# Antibody Fv variants against a gammaproteobacterial glutaredoxin

Target, glutaredoxin from Gammaproteobacteria: MNEVVIFTTRWCPFCIRAKALLDRKAVVYQEVAVDGDAAMRQEMAEAAGATSVPQIWIGGQHIGGCDQLYGLERSGGLDPLLAC

Starting Fv, numbered sequentially along each chain: VH: QVQLQQSDAELVKPGASVKISCKASGYNATKYIIHWVKQKPEQGLEWIGYIYMFMGIKKYNEKFKGKATLTADKSSSTAYMQLNSLTSEDSAVYFCKMLNQKYWGQGTTLTVSS VL: DIVMTQSQKFMSTSLGNRVSVTCKASQNIGTKVAWFQQKPGQSPKTLIYSASNRQSGVPDRFTGSGSGTDFTLTINNVQSEDLAEYFCQQQYDEVLTFGGGTKLEIK

Backbone model:
């Protein structure tokens, strides 16, 4: 199984929505909370090319945020990526 | 799958420091999070913290802040845990693992002799 | 920290029997529980993830169940190679915690 990493902040509606999809699929993911940690937020932003949360990696591949995760699910691309 | 190979057992004196390694091999090995776990005889398992080798991001169990320092070398796909100011309470087997994988590292036994 | 309690420290059974190892969380953690098996002298390995999903290569006689606070690992048709210690772990919180373990003997 591929490792899933999601960067979040406390009570972020898109983060909650992204996690809900992962939870429905019984995905084991590592949540990395970046609240109050400017250095960690900067590391995320440099790797993602974006400052917003959530940011999601699956097997080292950057997926993007909530919309990109749901888009991958709708296209049928999410399950194969998780299973690799 | 990514495989985890840990460094050999260590016998050290109180007050010293030790650095335990966990080499990840396989496709995209540096893009995984490495967790560290302590197991003392008869006391079960304790989570120490993790390092995301790809980004150098780390988190610690508060109990282990100041005791453990997590680092990584991306070029060798190796995570390290340094343990400082060793006492007999640090004698244990230390494992590295990934959250979502079947197999753990083989363990590194640390003995702190008085 | 979320406390994971395995009330049965030690269990003994015979080959072919069914056993259930229980784990209780100190708060609702949904299904974010893993089960590990540690055979004597070996490192742990993952049996169950997300409460009820078998890791690849795990025999189907191992089943996980439960949600919320109460979780069960059931071993059907116990085999001699199932001699091990079994641990639950919550993966809900950033600070991961393990149950105290349940040692299974076969005789």
């Amino acid at each position: 199984m591929n490792e899933v990493v999601i960067f979040t902040t406390r009570w972020c509606p898109f983060c909650i929505r992204a996690k809900a999809l992962l939870d429905r699929k019984a995905v084991v993911y590592q949540e990395v909370a970046v609240d109050g940690d400017a250095a960690m937020r900067q590391e995320m932003a440099e790797a993602a090319g974006a400052t917003s949360v959530p940011q999601i990696w699956i097997g080292g591949q950057h997926i993007g945020g909530c919309d990109q995760l749901y888009g991958l699910e709708r296209s049928g691309g999410l399950d194969p990526l998780l299973a690799c | 799958q990514v495989q985890l190979q840990q460094s050999d057992a260590e016998l050290v004196k109180p007050g010293a420091s030790v650095k335990i390694s966990c080499k990840a091999s396989g496709y995209n090995a540096t893009k995984y999070i490495i967790h560290w776990v302590k197991q003392k005889p008869e006391q079960g398992l304790e989570w120490i913290g993790y390092i995301y080798m790809f980004m150098g991001i780390k988190k610690y169990n508060e109990k282990f802040k100041g005791k453990a320092t997590l680092t990584a070398d991306k070029s060798s796909s190796t995570a390290y845990m340094q343990l400082n100011s060793l006492t007999s309470e640090d004698s244990a087997v230390y494992f590295c693992k990934m959250l979502n994988q079947k197999y753990w590292g083989q363990g590194t036994t640390l003995t702190v002799s008085s | 920290d979320i406390v994971m309690t395995q009330s049965q420290k030690f269990m003994s059974t015979s080959l072919g029997n069914r056993v259930s190892v229980t784990c209780k969380a100190s708060q609702n953690i949904g299904t974010k529980v893993a089960w590990f098996q540690q055979k004597p002298g070996q490192s742990p390995k993952t049996l169950i993830y997300s409460a009820s999903n078998r890791q690849s290569g795990v025999p189907d006689r191992f089943t996980g169940s439960g949600s919320g606070t109460d979780f069960t690992l059931t071993i059907n048709n116990v085999q001699s190679e199932d001699l091990a210690e079994y641990f639950c772990q919550q993966q809900y919180d950033e600070v991961l915690t393990f149950g105290g373990g349940t040692k299974l003997e076969i005789k």

All structures and binding outcomes here are computed predictions, and none comes from an assay.

1. Variant VH I33V is predicted to be affinity-enhancing. In CDR-H1, isoleucine lies against target V5 and Q30. Valine keeps the backbone hydrogen bond to target E3 and the Q30 contact, but packs against E3 in place of V5. The shorter branched side chain may fit more easily beside these strands. This variant becomes the working design.

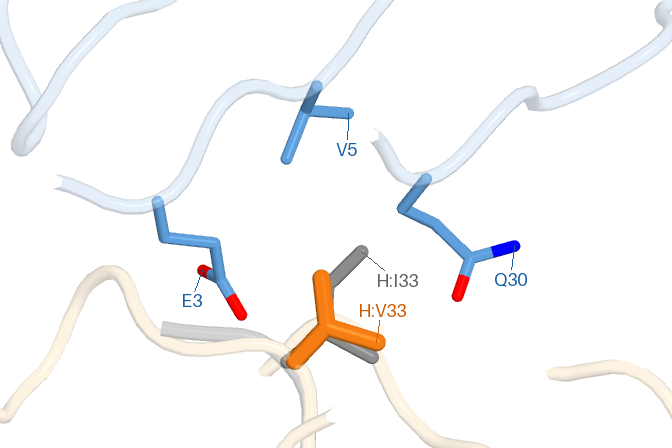
VH I33V beside target E3, V5 and Q30, with the old side chain in gray, the new one in orange and target residues in blue. Each close-up shows one of several predicted models, with close polar atoms joined by dashes; the text follows the consensus of the predictions, so the two can differ.

2. The VH Y52N + VH Q101R variant shows much poorer predicted binding. The CDR-H2 tyrosine covers target V5 and F7, whereas asparagine only grazes V5. In CDR-H3, arginine retains glutamine's hydrogen bond to the target M1 backbone. Uncovering the hydrophobic patch is the likelier cost, although VH V33 also loses its hold on target E3. Neither replacement is kept.

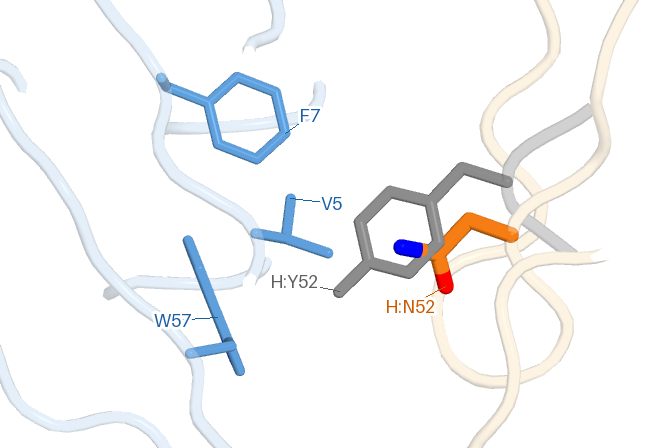
VH Y52N with target V5, F7 and W57.

3. Relative to the working design, VH N28L + VH F54P reduces modelled binding. Leucine in CDR-H1 cannot make asparagine's hydrogen bond to the target G59 backbone. Proline in CDR-H2 gives up phenylalanine's packing on target A47 and W57 and may also constrain the loop. Neither new residue makes a steady contact, so either could be responsible, and both are dropped.

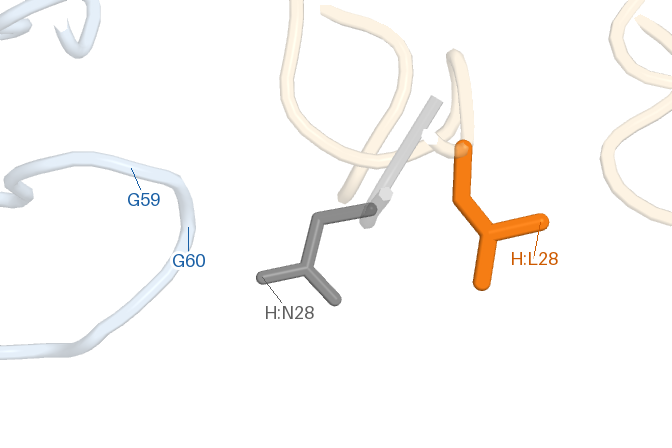
VH N28L with target G59 and G60.

4. With VH Y50S + VL S50L, the Fv is predicted to bind less readily. Serine in CDR-H2 loses the tyrosine's contact with target Q30. Leucine in CDR-L2 spreads over target A26, V27 and V28 but forfeits a hydrogen bond to the A26 backbone. The added nonpolar contact apparently does not offset the losses, and the pair is set aside.

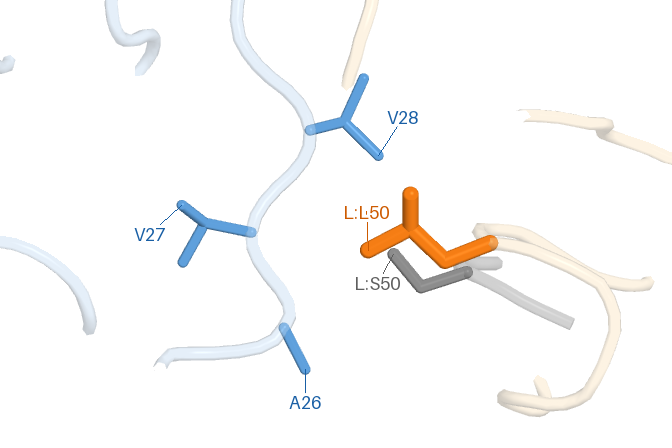
VL S50L with target A26, V27 and V28.

5. In this model, VH V33I + VH I57L appears to leave the Fv worse at binding. The restored isoleucine touches target V5 again but loses both packing and the backbone hydrogen bond at target E3. Leucine in CDR-H2 keeps target F7 and M40 and adds V32. Variant 1 makes the reversion a plausible cause, though leucine's effect is not isolated. The working design stands.

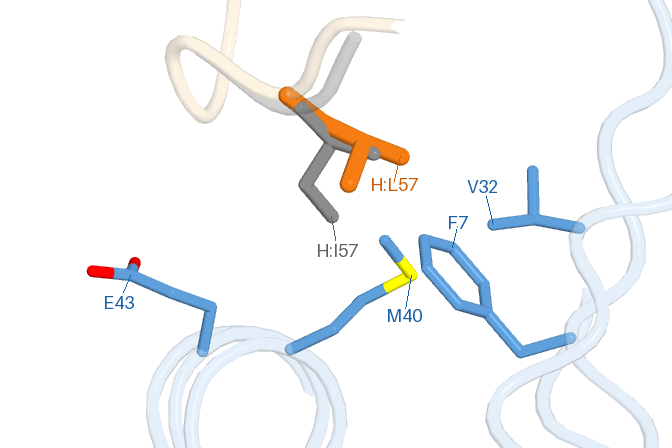
VH I57L with target F7, V32, M40 and E43.

6. For VH Y50S + VL N53F, we expect much weaker binding than for the working design. Serine again leaves target Q30 without its tyrosine partner, while phenylalanine in CDR-L2 rests on target A26, which asparagine only brushed. VH M55 also loses target A47. The loss shared with variant 4 suggests that VH Y50 matters, but does not explain the larger drop. Neither replacement is retained.

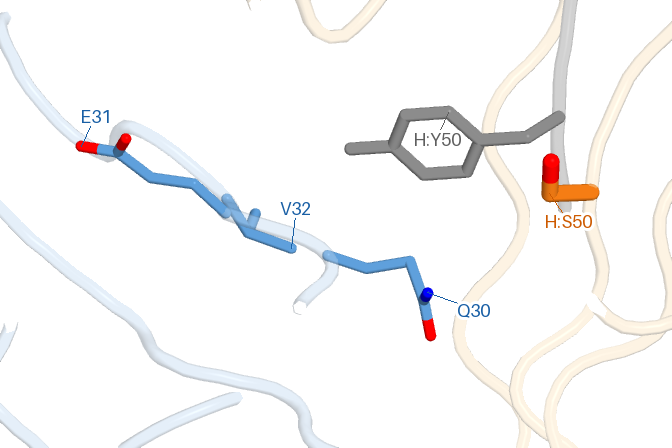
VH Y50S with target Q30, E31 and V32.

7. Variant VH K31G + VL Q91Y is predicted to be affinity-enhancing. Glycine in CDR-H1 surrenders lysine's packing and hydrogen bond at target G60. In CDR-L3, tyrosine packs against target V28, which glutamine hardly reached, and VL K32 gains packing on target Y29. An aromatic ring over the nonpolar valine could explain the gain, although the two replacements are not separated. Both enter the working design.

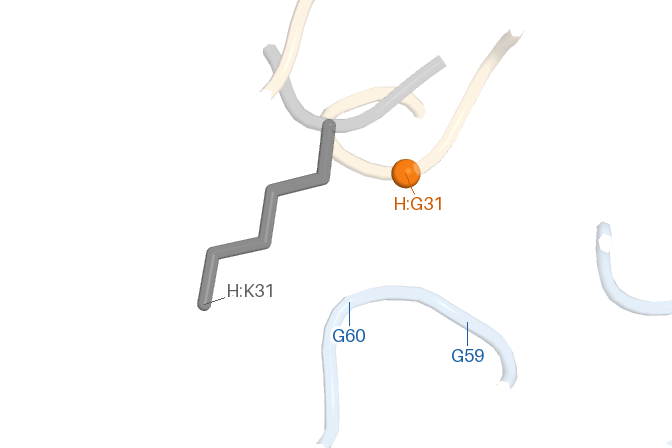
VH K31G with target G59 and G60.

8. The VH Y32N + VL K32R variant shows essentially unchanged predicted binding. VH position 32 has only a glancing contact with target E3 either way. In CDR-L1, arginine preserves lysine's salt bridge to target D23 and its hydrogen bond and packing with Y29, but brings its positive charge near target K19. Either basic residue seems able to serve here. The working design is unchanged.

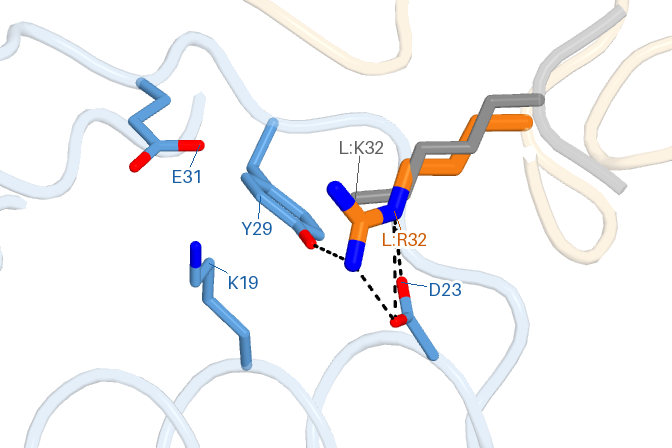
VL K32R with target K19, D23, Y29 and E31.

9. Relative to the working design, VH I57V + VL Y49F does almost nothing to modelled binding. Valine loses target E43 but still meets F7 and M40. At the VL framework position, phenylalanine packs on target V28 as tyrosine did. The hydrophobic contacts survive, suggesting that the extra carbon and the hydroxyl contribute little. The pair is not adopted.

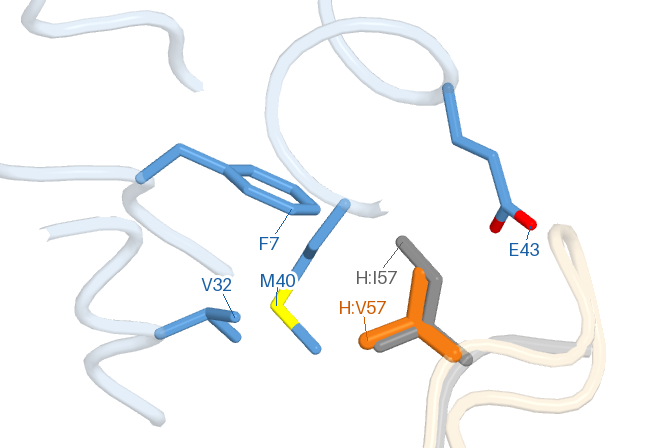
VH I57V with target F7, V32, M40 and E43.

10. With VH L99F, the Fv is predicted to bind less readily. This CDR-H3 leucine sits loosely by target V28, Y29 and Q30. Phenylalanine packs against all three and gains a backbone hydrogen bond to target E3, while VL K32 loses its packing on Y29. The contacts do not readily explain the decline, though the ring may crowd its neighbours. Leucine stays.

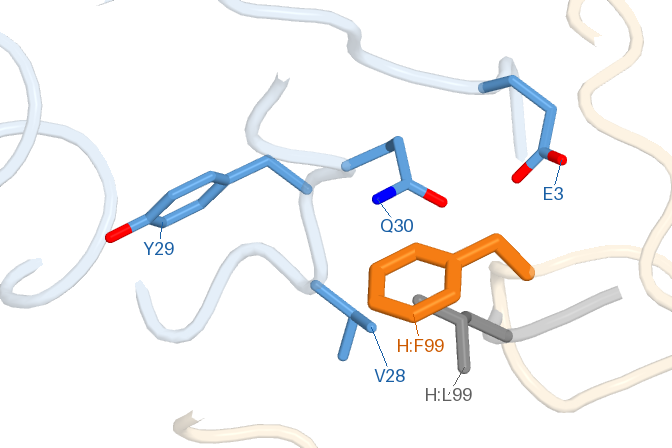
VH L99F with target E3, V28, Y29 and Q30.

11. In this model, VH Y52N appears to leave the Fv far worse at binding. Tyrosine's packing on target V5 and F7 is lost, as in variant 2, and VH K59 loses target M40 and its hydrogen bond to the A33 backbone. This replacement alone is therefore enough for a large decline, probably because a small polar amide cannot cover the hydrophobic strand surface. Tyrosine is retained.

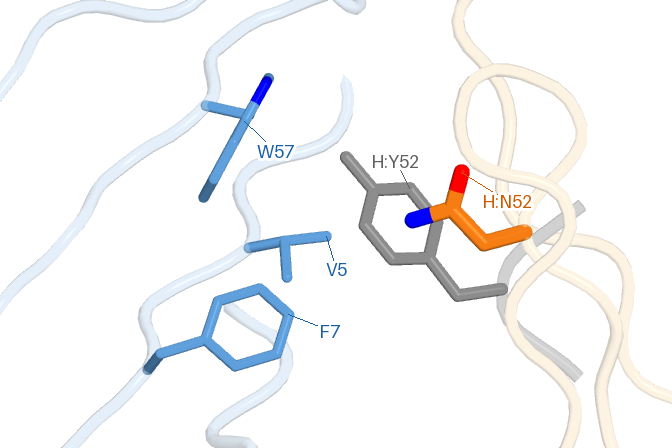
VH Y52N with target V5, F7 and W57.

12. For VH Y32V + VH F54L, we expect stronger binding than for the working design. Valine, like tyrosine, only skims target E3, and leucine lies on target G60 where phenylalanine lay on W57. Nearby, VH N28 gains packing on target G59 and hydrogen bonds to N2 and the G59 backbone. The smaller side chains may let CDR-H1 settle against these loops, though neither can be credited alone. Both join the working design.

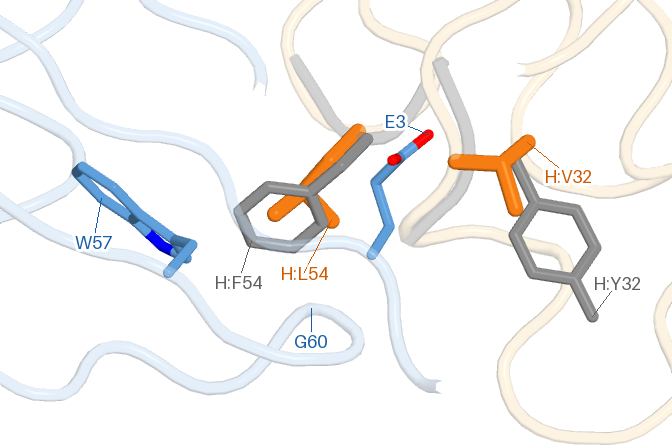
VH F54L and VH Y32V with target E3, W57 and G60.

13. Variant VH Y50S + VH Y52W is predicted to be affinity-lowering. Tryptophan keeps target V5 and F7 and extends to W57, but serine abandons target Q30 and V32, and VH K59 loses target A33 and M40. This fits a need for the tyrosine at VH position 50 and leaves tryptophan's own effect uncertain. The pair is not kept.

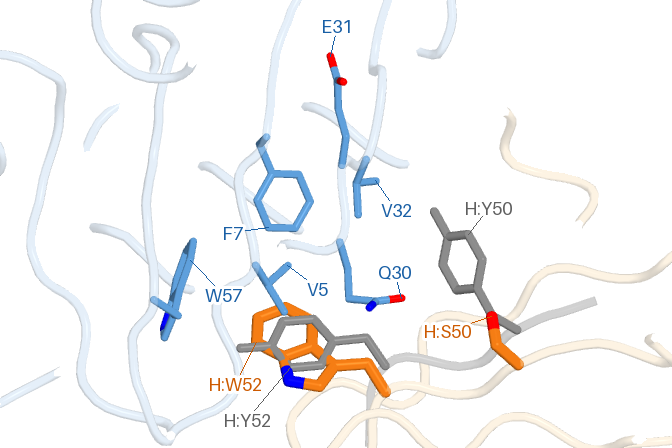
VH Y52W and VH Y50S with target V5, F7, Q30, E31, V32 and W57.

14. The VL N53A variant shows about the same predicted binding. Asparagine is only marginally in contact with target A26, and alanine makes no lasting contact. This CDR-L2 side chain appears to lie at the rim and contribute little. The working design keeps asparagine.

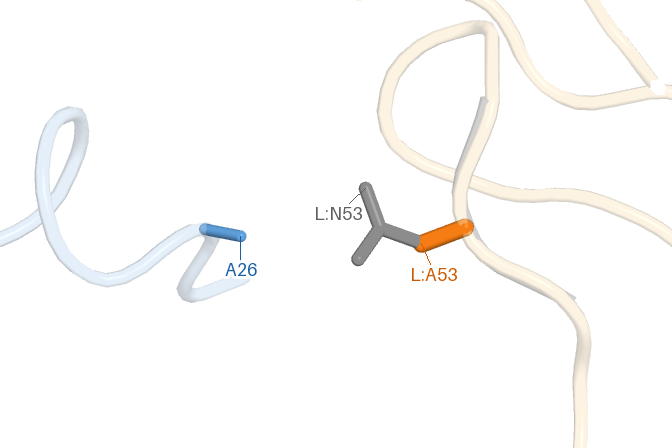
VL N53A with target A26.

15. Relative to the working design, VH L54R has essentially no effect on modelled binding. Arginine packs on target G60 as leucine does, presumably through its aliphatic stem, and forms no salt bridge. The site seems open enough to accommodate a charge without rewarding it. Leucine remains.

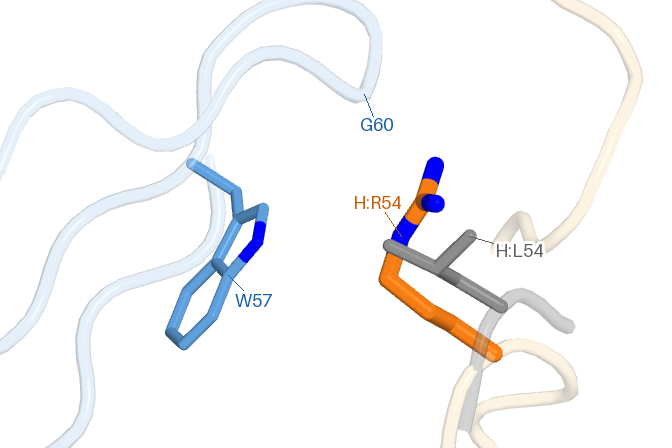
VH L54R with target W57 and G60.

16. With VH M55L + VH M98K, the Fv is predicted to bind as before. Leucine in CDR-H2 reproduces methionine's packing on target F7, A47 and W57, suggesting that either nonpolar side chain suits this patch. Lysine in CDR-H3 stays at the fringe of target E3, as methionine did, without forming a salt bridge. VH N100 loses its hydrogen bonds to the target M1 and N2 backbone at no evident net cost. Neither replacement is carried forward.

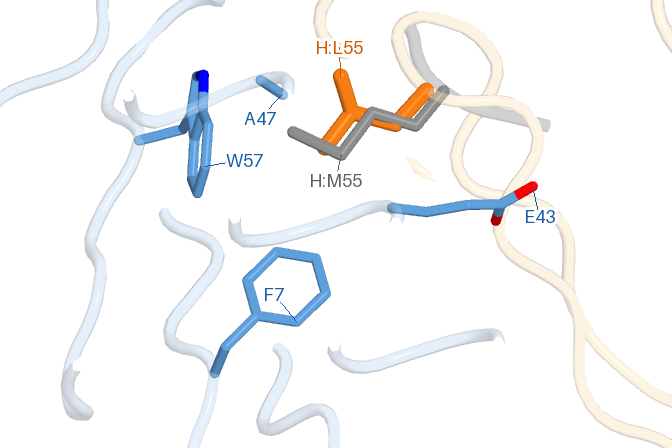
VH M55L with target F7, E43, A47 and W57.

17. In this model, VH G31K + VL S50G appears to leave the Fv no better or worse at binding. Lysine restores packing on target G60, and glycine removes serine's faint contacts with target A26 and V28. This tolerance of lysine hints that VL Q91Y supplied the gain in variant 7, although the background differs and effects could cancel. The working design is retained.

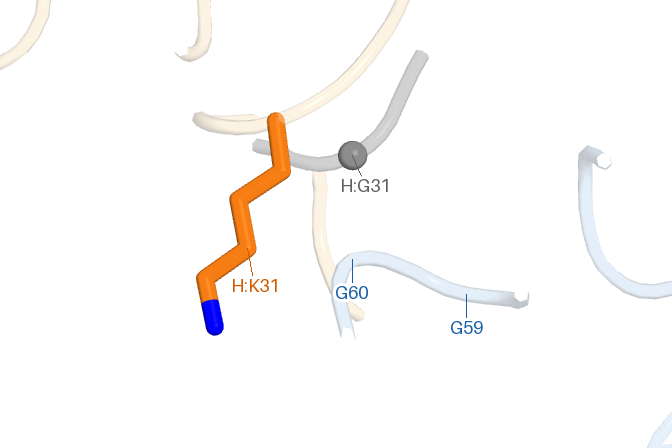
VH G31K with target G59 and G60.

The best design overall is variant 12, which carries VH K31G + VH Y32V + VH I33V + VH F54L + VL Q91Y. It is predicted to bind far better than the starting Fv, with a confidently modelled interface.

Final Fv: VH: QVQLQQSDAELVKPGASVKISCKASGYNATGVVIHWVKQKPEQGLEWIGYIYMLMGIKKYNEKFKGKATLTADKSSSTAYMQLNSLTSEDSAVYFCKMLNQKYWGQGTTLTVSS VL: DIVMTQSQKFMSTSLGNRVSVTCKASQNIGTKVAWFQQKPGQSPKTLIYSASNRQSGVPDRFTGSGSGTDFTLTINNVQSEDLAEYFCQQYYDEVLTFGGGTKLEIK

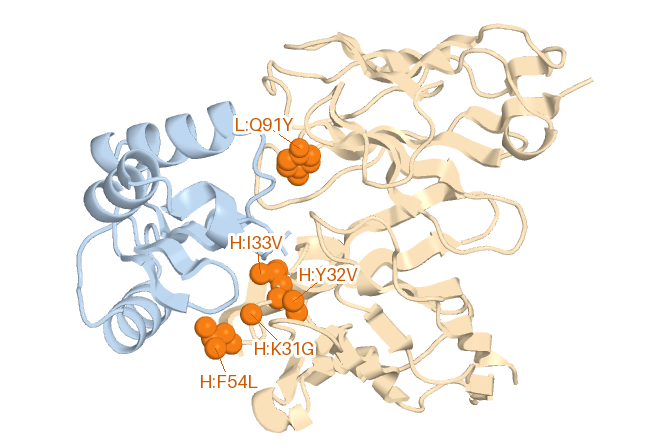
The final complex, with the target in pale blue, the Fv in pale orange and side chains that differ from the start as orange spheres.

The predictions favor a binder that covers the target's hydrophobic strand surface with CDR-H2. The clearest requirement is a large ring over target V5 and F7, supplied by VH Y52. VH Y50 on target Q30 and V32 also appears important, though it is never replaced alone. Medium-sized nonpolar residues suit VH 55 and 57, against target F7, M40, A47 and W57. At VH 33, valine is preferred to isoleucine beside target E3 and Q30.

Around this core, the predictions favor aromatic residues at VL 49 and 91 against target V28, and lysine or arginine at VL 32 for target D23 and Y29. Valine at VH 32 together with leucine at VH 54 is favored, with VH N28 hydrogen bonding to target N2 and G59. VH H35 and VH K59 add hydrogen bonds to target Q30 and A33, but are not varied.

The predictions disfavor small polar replacements for the two CDR-H2 tyrosines, phenylalanine at VH 99, and VH N28L combined with VH F54P. Added positive charge at VH 54 or 98 brings no evident benefit, and extra contacts do not by themselves mean better predicted binding.